The target is a DUF982 domain-containing protein from Hyphomicrobiales.

Target sequence: MGRRFDLKHQDRALKVCVLAVDEAWEFWLCEQGRQLALGARLMIDDAVKAWRAGTEDPFGAACRAIHERLIRGEIVLPDAGDRPLCPE

Starting nanobody, numbered sequentially along the chain: DVQLVESGGGLVQAGGSLRVSCAASGRTRSIQIMGWFRQAPGKEREFVAAIIWSSGSTYYADSVKGRFTISRDSAKNTVYLQMNSLKPEDTAVYYCAAYVKVGPINIERPSDYDYWGQGTQVTVSS

Folding the sequences together gives this model.
């Protein structure tokens, strides 16, 4: 079951859905429950090591980077259409 | 939900070895991290070891490094703690814990884990 964060961009109501895929947490930009684009990938080992070391929160850093790239227009956001559903 | 059941605790002489096991059942596919913690009388629950379920990477408290080994059998949804060179100060109830969320975790903090077993007593005699 994934973790979700709300986000608005150009009057679209987006969510960032975080899914466990193999050895990584993948941050997907979603709309209306459908996956639009992969925004970031964070290896679980790297995240755990960073939290143990007390460095910057890699989860927060990934979310901030996605938001900045959206503002700059660097992520292509297709229409939701028949794109794959986010797992519940 | 996830259910965790520890086993294998007992009485052992100082310098001896013991293996405890934790069998997971229920929604085990959601498990991201498994941990072992322990609690001695009058003390707070403390971190012992953790394993990243997907990669098998392991982490240890300094007090047990070199003596304890955490491992997994993913087919059986079971995690093990092999305890060697046991000392009387290792006497405690050993608890298995599971983290099933996707997101920030301090693997050494008991409150960050979602599910807990009942514990198994390990007593090391001098």

All structures and outcomes here are computed rather than measured, with effects on binding inferred from models of the complex.

Our first step makes two substitutions in the starting design, S55A and G103L. Ser55, in the binder's CDR2, rests against target Glu23 and hydrogen-bonds to Asp45, while Gly103 in CDR3 grazes target Arg3, Trp25, Trp51 and Phe59. For this variant, predicted association is strongly disfavored, and no reliable complex emerges. Alanine lacks the hydroxyl and leucine may crowd the glycine's site, but we cannot separate the two effects. The starting design remains our template, the best design so far.

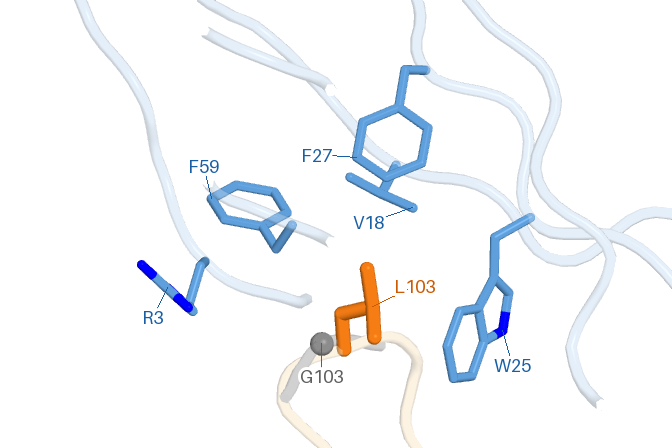
G103L near target Arg3, Trp25 and Phe59, with the old side chain gray, the new one orange and target residues blue. These views use one predicted model apiece and draw its polar contacts as dashes; the description keeps to bonds found in a majority of the models.

Next come S54T and S55V, replacing CDR2 serines that both touch target Glu23, with Ser55 also bonding to Asp45. Under this pair, predicted affinity moves far downward, and the model cannot place the binder with confidence. Branched side chains may fit poorly here, and valine cannot keep the hydrogen bond.

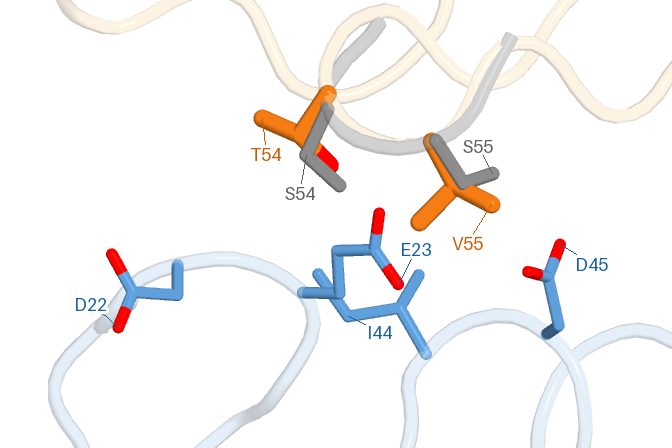
S54T and S55V, overlaid on the template's pose, near target Glu23 and Asp45.

In CDR3, Ile107 lies against Val48 and Arg52 of a target helix. If we introduce I107W, what the model shows is much looser binding, with no dependable pose. The contacts offer no explanation, and the result speaks only for tryptophan in this particular template.

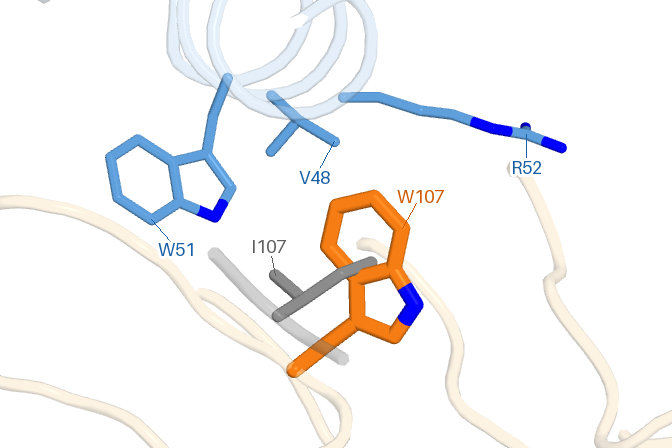
I107W beside target Val48, Trp51 and Arg52.

E108S replaces the CDR3 glutamate that forms a salt bridge with target Arg52. With it installed, the design is predicted to be a far inferior binder, lacking a well-defined docking position. Serine is short and neutral, so loss of the charge pair is the likely cause.

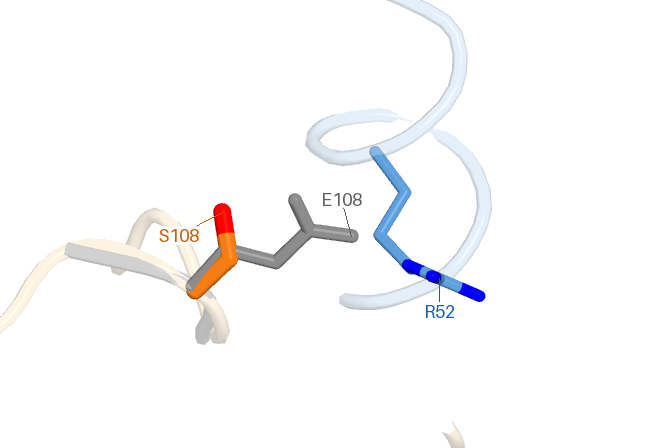
E108S, overlaid on the template's pose, opposite target Arg52.

Now take I52H with I105L. The binder's Ile52, in CDR2, packs against target Ile44 and Val48, and Ile105 in CDR3 contacts target Trp51. Modelled association is heavily disfavored relative to the template, and the binder's placement is uncertain. A polar histidine may suit that aliphatic patch poorly, though the reshaped side chain at 105 could also matter.

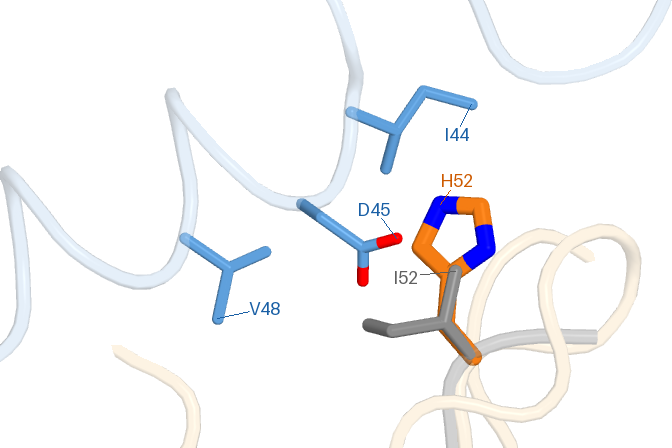
I52H, overlaid on the template's pose, near target Ile44, Asp45 and Val48.

S55R and Y59D both fall in CDR2, where Ser55 meets target Glu23 and Asp45, and Tyr59 lies across target Val48, Lys49 and Arg52. Computed affinity moves downward, with no convincing complex. The binder gives up both a small hydroxyl side chain and an aromatic surface, and either loss could be responsible.

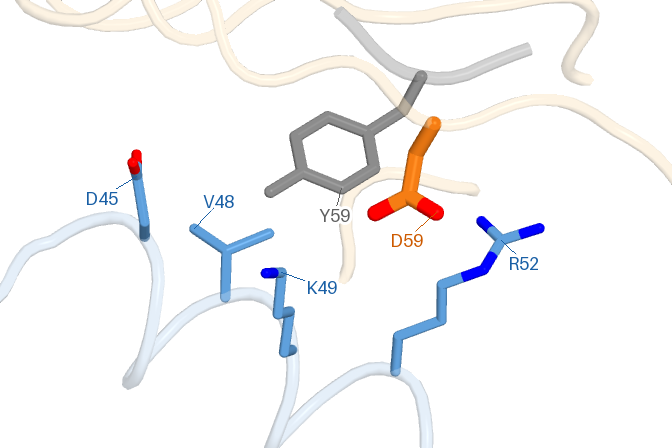
Y59D near target Asp45, Val48, Lys49 and Arg52.

The next step combines S54R, at the serine touching target Glu23, with E108D, at the glutamate paired with target Arg52. If we introduce both, what we see is tighter predicted binding. Arg54 reaches target Ala20 and Asp22 and hydrogen-bonds to the Asp22 backbone, while the shorter Asp108 keeps the salt bridge. A long cation plausibly suits this acidic target loop, although neither substitution is tested alone. The variant becomes the template.

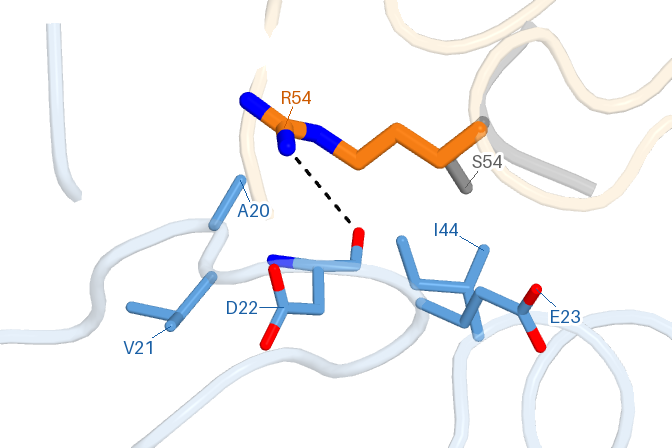
S54R beside target Ala20, Asp22 and Glu23.

Gln32 in CDR1 hydrogen-bonds to target Trp25. With Q32K installed, we expect an inferior binder. Lys32 packs against target Ile44 instead, and CDR2 adjusts: Arg54 loses Ala20 and its backbone bond to Asp22, and Ser55 leaves Glu23, although Arg54 picks up Glu23 and Ile52 gains target Asp45. Lysine's side chain cannot accept a hydrogen bond as glutamine's can, which may explain the cost.

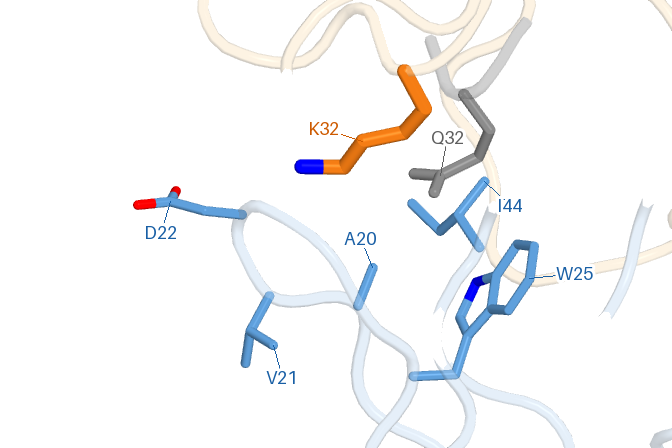
Q32K near target Ala20, Trp25 and Ile44.

V102I adds a carbon to a CDR3 side chain that contacts target Val18, Trp25 and Phe59. For the binder carrying it, predicted association is favored over the template. Ile102 keeps Val18 and Trp25 and extends along the target strand to Leu19 and Ala20, while the Phe59 contact drops away. The gain probably comes from fuller coverage of this nonpolar surface. We carry Ile102 forward.

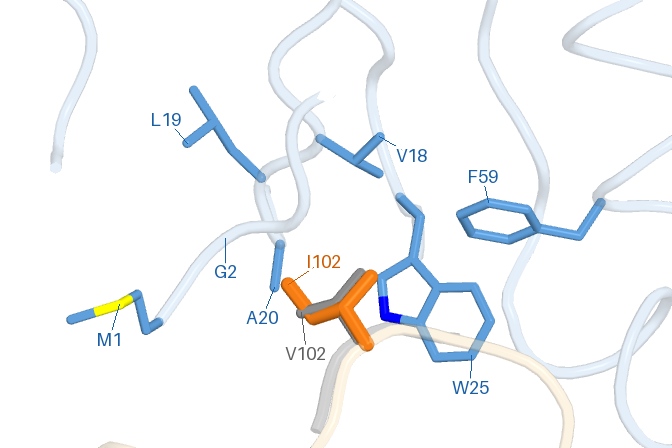
V102I among target Val18, Leu19, Ala20, Trp25 and Phe59.

Asn106 in CDR3 only brushes target Trp51 and Arg52. Under N106L, computed affinity hardly moves. Leu106 packs against Trp51, and its backbone hydrogen-bonds to Arg52. Elsewhere, Ile102 regains target Phe59 and Ile52 trades target Ile44 for Asp45, but Tyr59 loses target Lys49 and the binder's Tyr60 loses a backbone bond to Arg52. Gains and losses appear to cancel, and the template keeps Asn106.

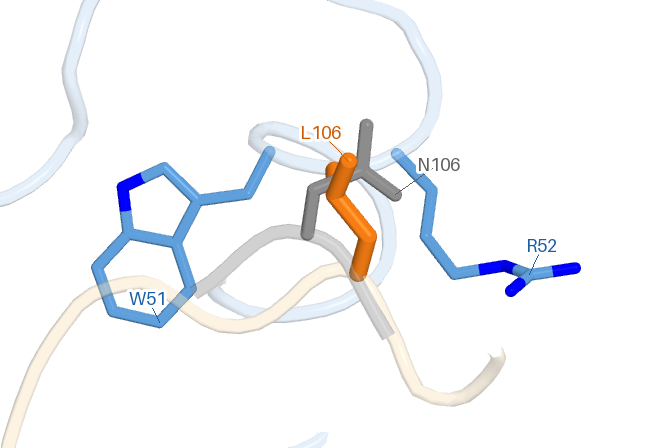
N106L beside target Trp51 and Arg52.

Now R54K, Y99F, N106L and I107W arrive together. Arg54 engages target Ala20 and Asp22, Tyr99 in CDR3 has no consistent target contact, Asn106 skims target Trp51 and Arg52, and Ile107 sits on target Val48 and Arg52. If we introduce all four, the prediction is tighter binding, and they enter the template.

Lys54 lies against Asp22 and Glu23 without arginine's backbone bonds, and Phe99 still makes no lasting contact. Leu106 covers Trp51 and Arg52, while Trp107 keeps isoleucine's partners. Ile102 regains target Phe59, but Pro104 loses it, Tyr59 leaves Val48, and Tyr60 drops its backbone bond to Arg52. Broader packing on the helix may help, yet no single substitution can take the credit. Notice that I107W failed on an earlier template and N106L alone was neutral: a substitution's effect can depend on the surrounding sequence.

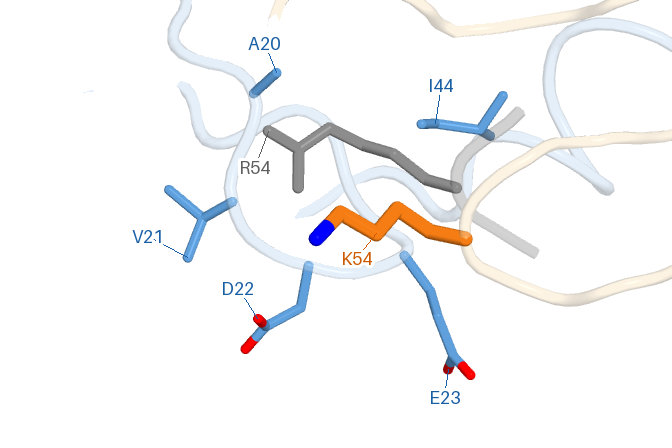
R54K beside target Ala20, Asp22 and Glu23.

Ser57 in CDR2 hydrogen-bonds to target Asp45. With S57P installed, the model gives a far inferior binder. Pro57 still touches Asp45, but the bond is gone, as is the one from Ser55. Proline has neither a hydroxyl nor a backbone NH, and its rigid ring may also pull the neighboring serine out of position.

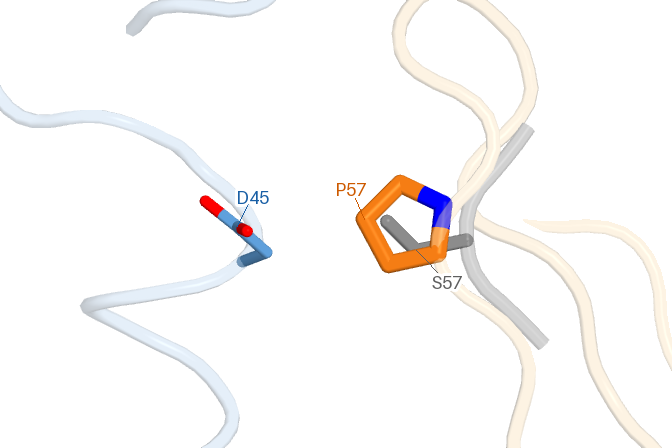
S57P next to target Asp45.

Consider I102L with W107E. Ile102 contacts target Val18, Leu19, Ala20, Trp25 and Phe59, and Trp107 covers target Val48 and Arg52. Predicted association is sharply disfavored relative to the template, and no trustworthy pose is found. Glutamate might have paired with Arg52, but it offers Val48 little nonpolar surface, and leucine branches differently from isoleucine. Either could be at fault.

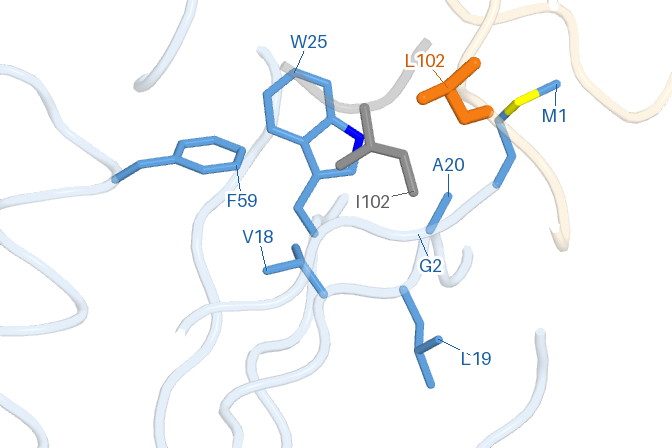
I102L, overlaid on the template's pose, among target Val18, Leu19, Ala20 and Trp25.

S55R and P104R replace the serine at target Glu23 and Asp45 and the CDR3 proline resting on target Trp51. Under these substitutions, expected affinity moves steeply downward, and the complex is poorly defined. Removing proline could loosen CDR3, but that effect is entangled with the change in CDR2.

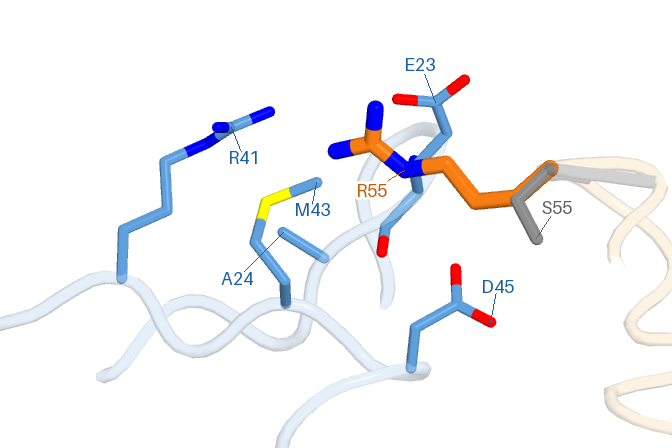
S55R, overlaid on the template's pose, near target Glu23, Arg41, Met43 and Asp45.

S55R by itself isolates the serine that contacts those two acidic target residues. If we introduce it, we see much looser predicted binding, again without a credible pose. This substitution is therefore damaging even with Pro104 intact. Opposite charge is evidently not enough, perhaps because the site needs a short hydroxyl placed precisely at Asp45.

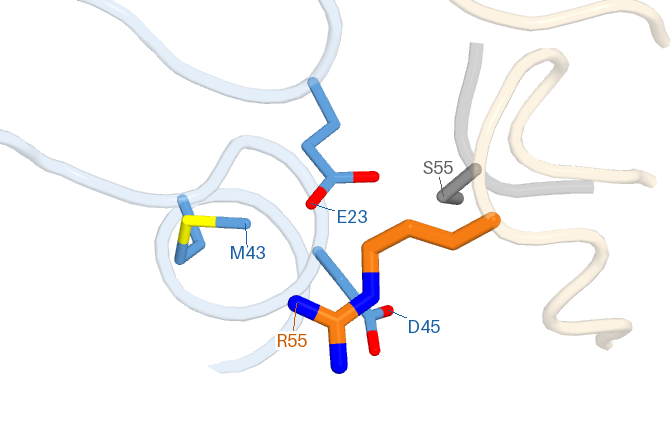
S55R near target Glu23, Met43 and Asp45.

W107Y exchanges the aromatic ring lying on target Val48 and Arg52. With tyrosine installed, the design is predicted to be an inferior binder. Tyr107 touches the same residues, so the contacts alone do not explain the drop. In this template, the broader indole may simply cover them better.

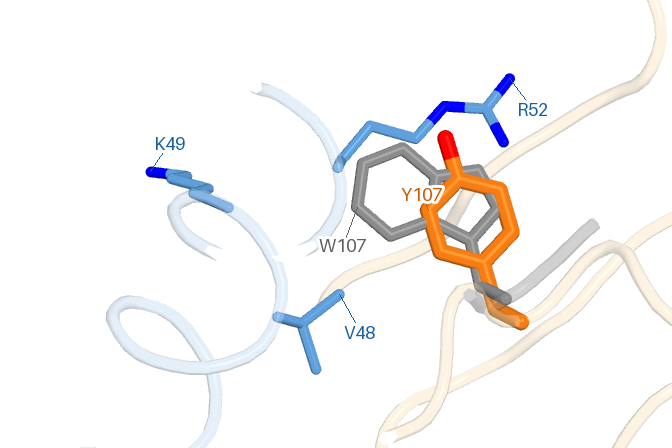
W107Y beside target Val48, Lys49 and Arg52.

Another step brings Y59R, I102F, G103Y and P104N. The binder's Tyr59 now hydrogen-bonds to target Asp45 and leans on Lys49. In CDR3, Ile102 covers the patch around target Val18 and Trp25, Gly103 lightly touches the target's nearby aromatic rings, and Pro104 meets target Trp51. Modelled association is strongly disfavored, and the binder finds no clear position. Adjacent new rings may overfill the site, though any of the four substitutions could contribute.

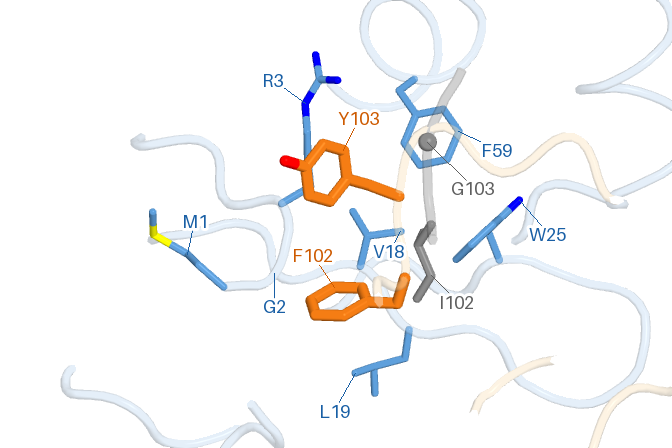
I102F and G103Y near target Arg3, Val18, Trp25 and Phe59.

S55N puts a modestly larger polar group in place of the hydroxyl that bonds to target Asp45, beside Glu23. Under it, predicted affinity moves far downward, with no reliable complex. Asparagine can donate hydrogen bonds too, so serine's size and geometry seem to matter along with its polarity.

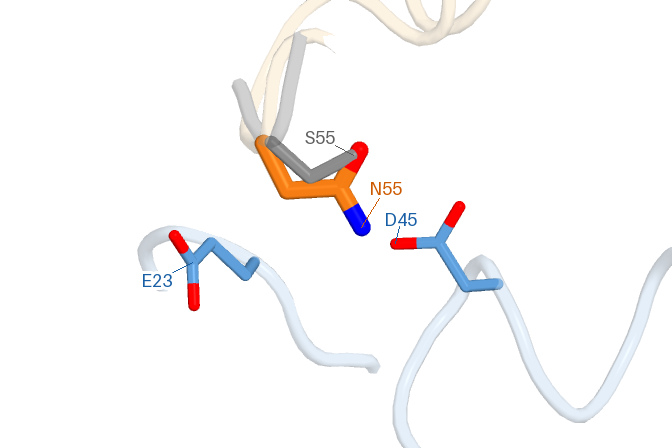
S55N, overlaid on the template's pose, near target Glu23 and Asp45.

G103L, I105P, L106V and D108M all lie in CDR3. Gly103 and Ile105 make glancing contacts that include target Trp51, Leu106 packs against target Trp51 and Arg52, and Asp108 forms the salt bridge to Arg52. If we introduce this set, the model indicates much looser binding and cannot settle on a pose. Losing the charge pair is a plausible cause, as with E108S, but crowding or a distorted loop could also be involved.

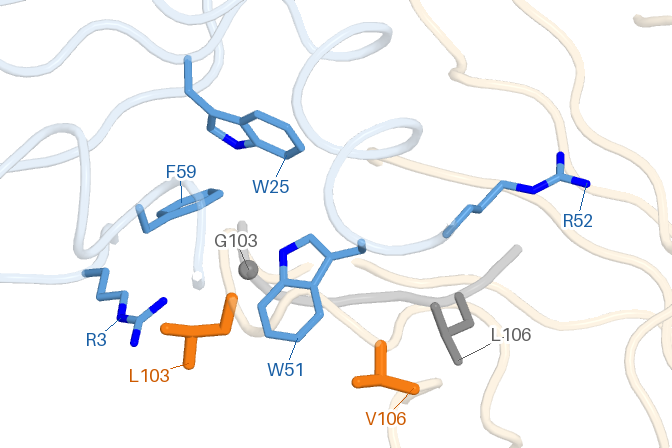
G103L and L106V near target Trp25, Trp51, Arg52 and Phe59.

The best design overall is the template carrying S54K, Y99F, V102I, N106L, I107W and E108D relative to the start. It is predicted to bind far better than the starting nanobody, with moderate confidence in the modelled interface.

Its sequence: DVQLVESGGGLVQAGGSLRVSCAASGRTRSIQIMGWFRQAPGKEREFVAAIIWKSGSTYYADSVKGRFTISRDSAKNTVYLQMNSLKPEDTAVYYCAAFVKIGPILWDRPSDYDYWGQGTQVTVSS

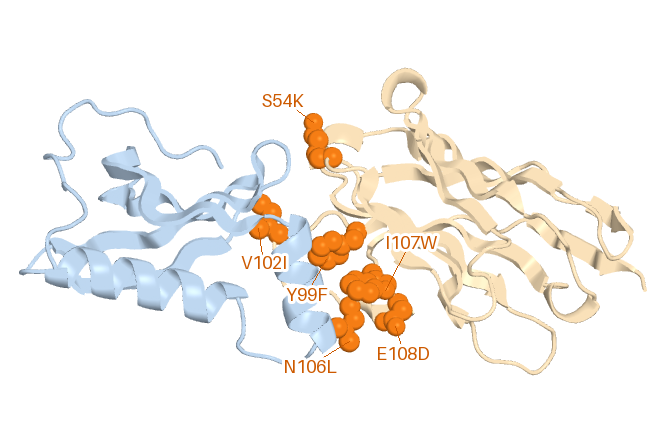
The final complex, with the target pale blue, the binder pale orange and side chains that differ from the start as orange spheres.

What does this target want from a binder? The predictions favor small hydrogen-bonding side chains facing its Asp45, namely Ser55 and Ser57, joined by Tyr59. They favor an acidic residue at binder position 108 opposite target Arg52, and Gln32 bonded to target Trp25. Lysine or arginine at 54 appears compatible with the target's acidic Asp22 and Glu23 loop, though each was introduced only alongside other substitutions.

For the nonpolar surfaces, the models favor isoleucine at 102, against the target's Val18 to Ala20 strand, Trp25 and Phe59. The best design also keeps Ile52 on target Ile44 and Val48, and sets Pro104, Leu106 and Trp107 along the helix bearing Val48, Trp51 and Arg52. Tryptophan at 107 is favored over tyrosine in that setting, but it is not a dependable gain by itself.

The predictions argue against replacing Ser55, putting proline at 57 or lysine at 32, and removing the negative charge at 108. Bulky residues at 103 and replacements for Pro104 also warrant caution, although that evidence comes only from combined substitutions.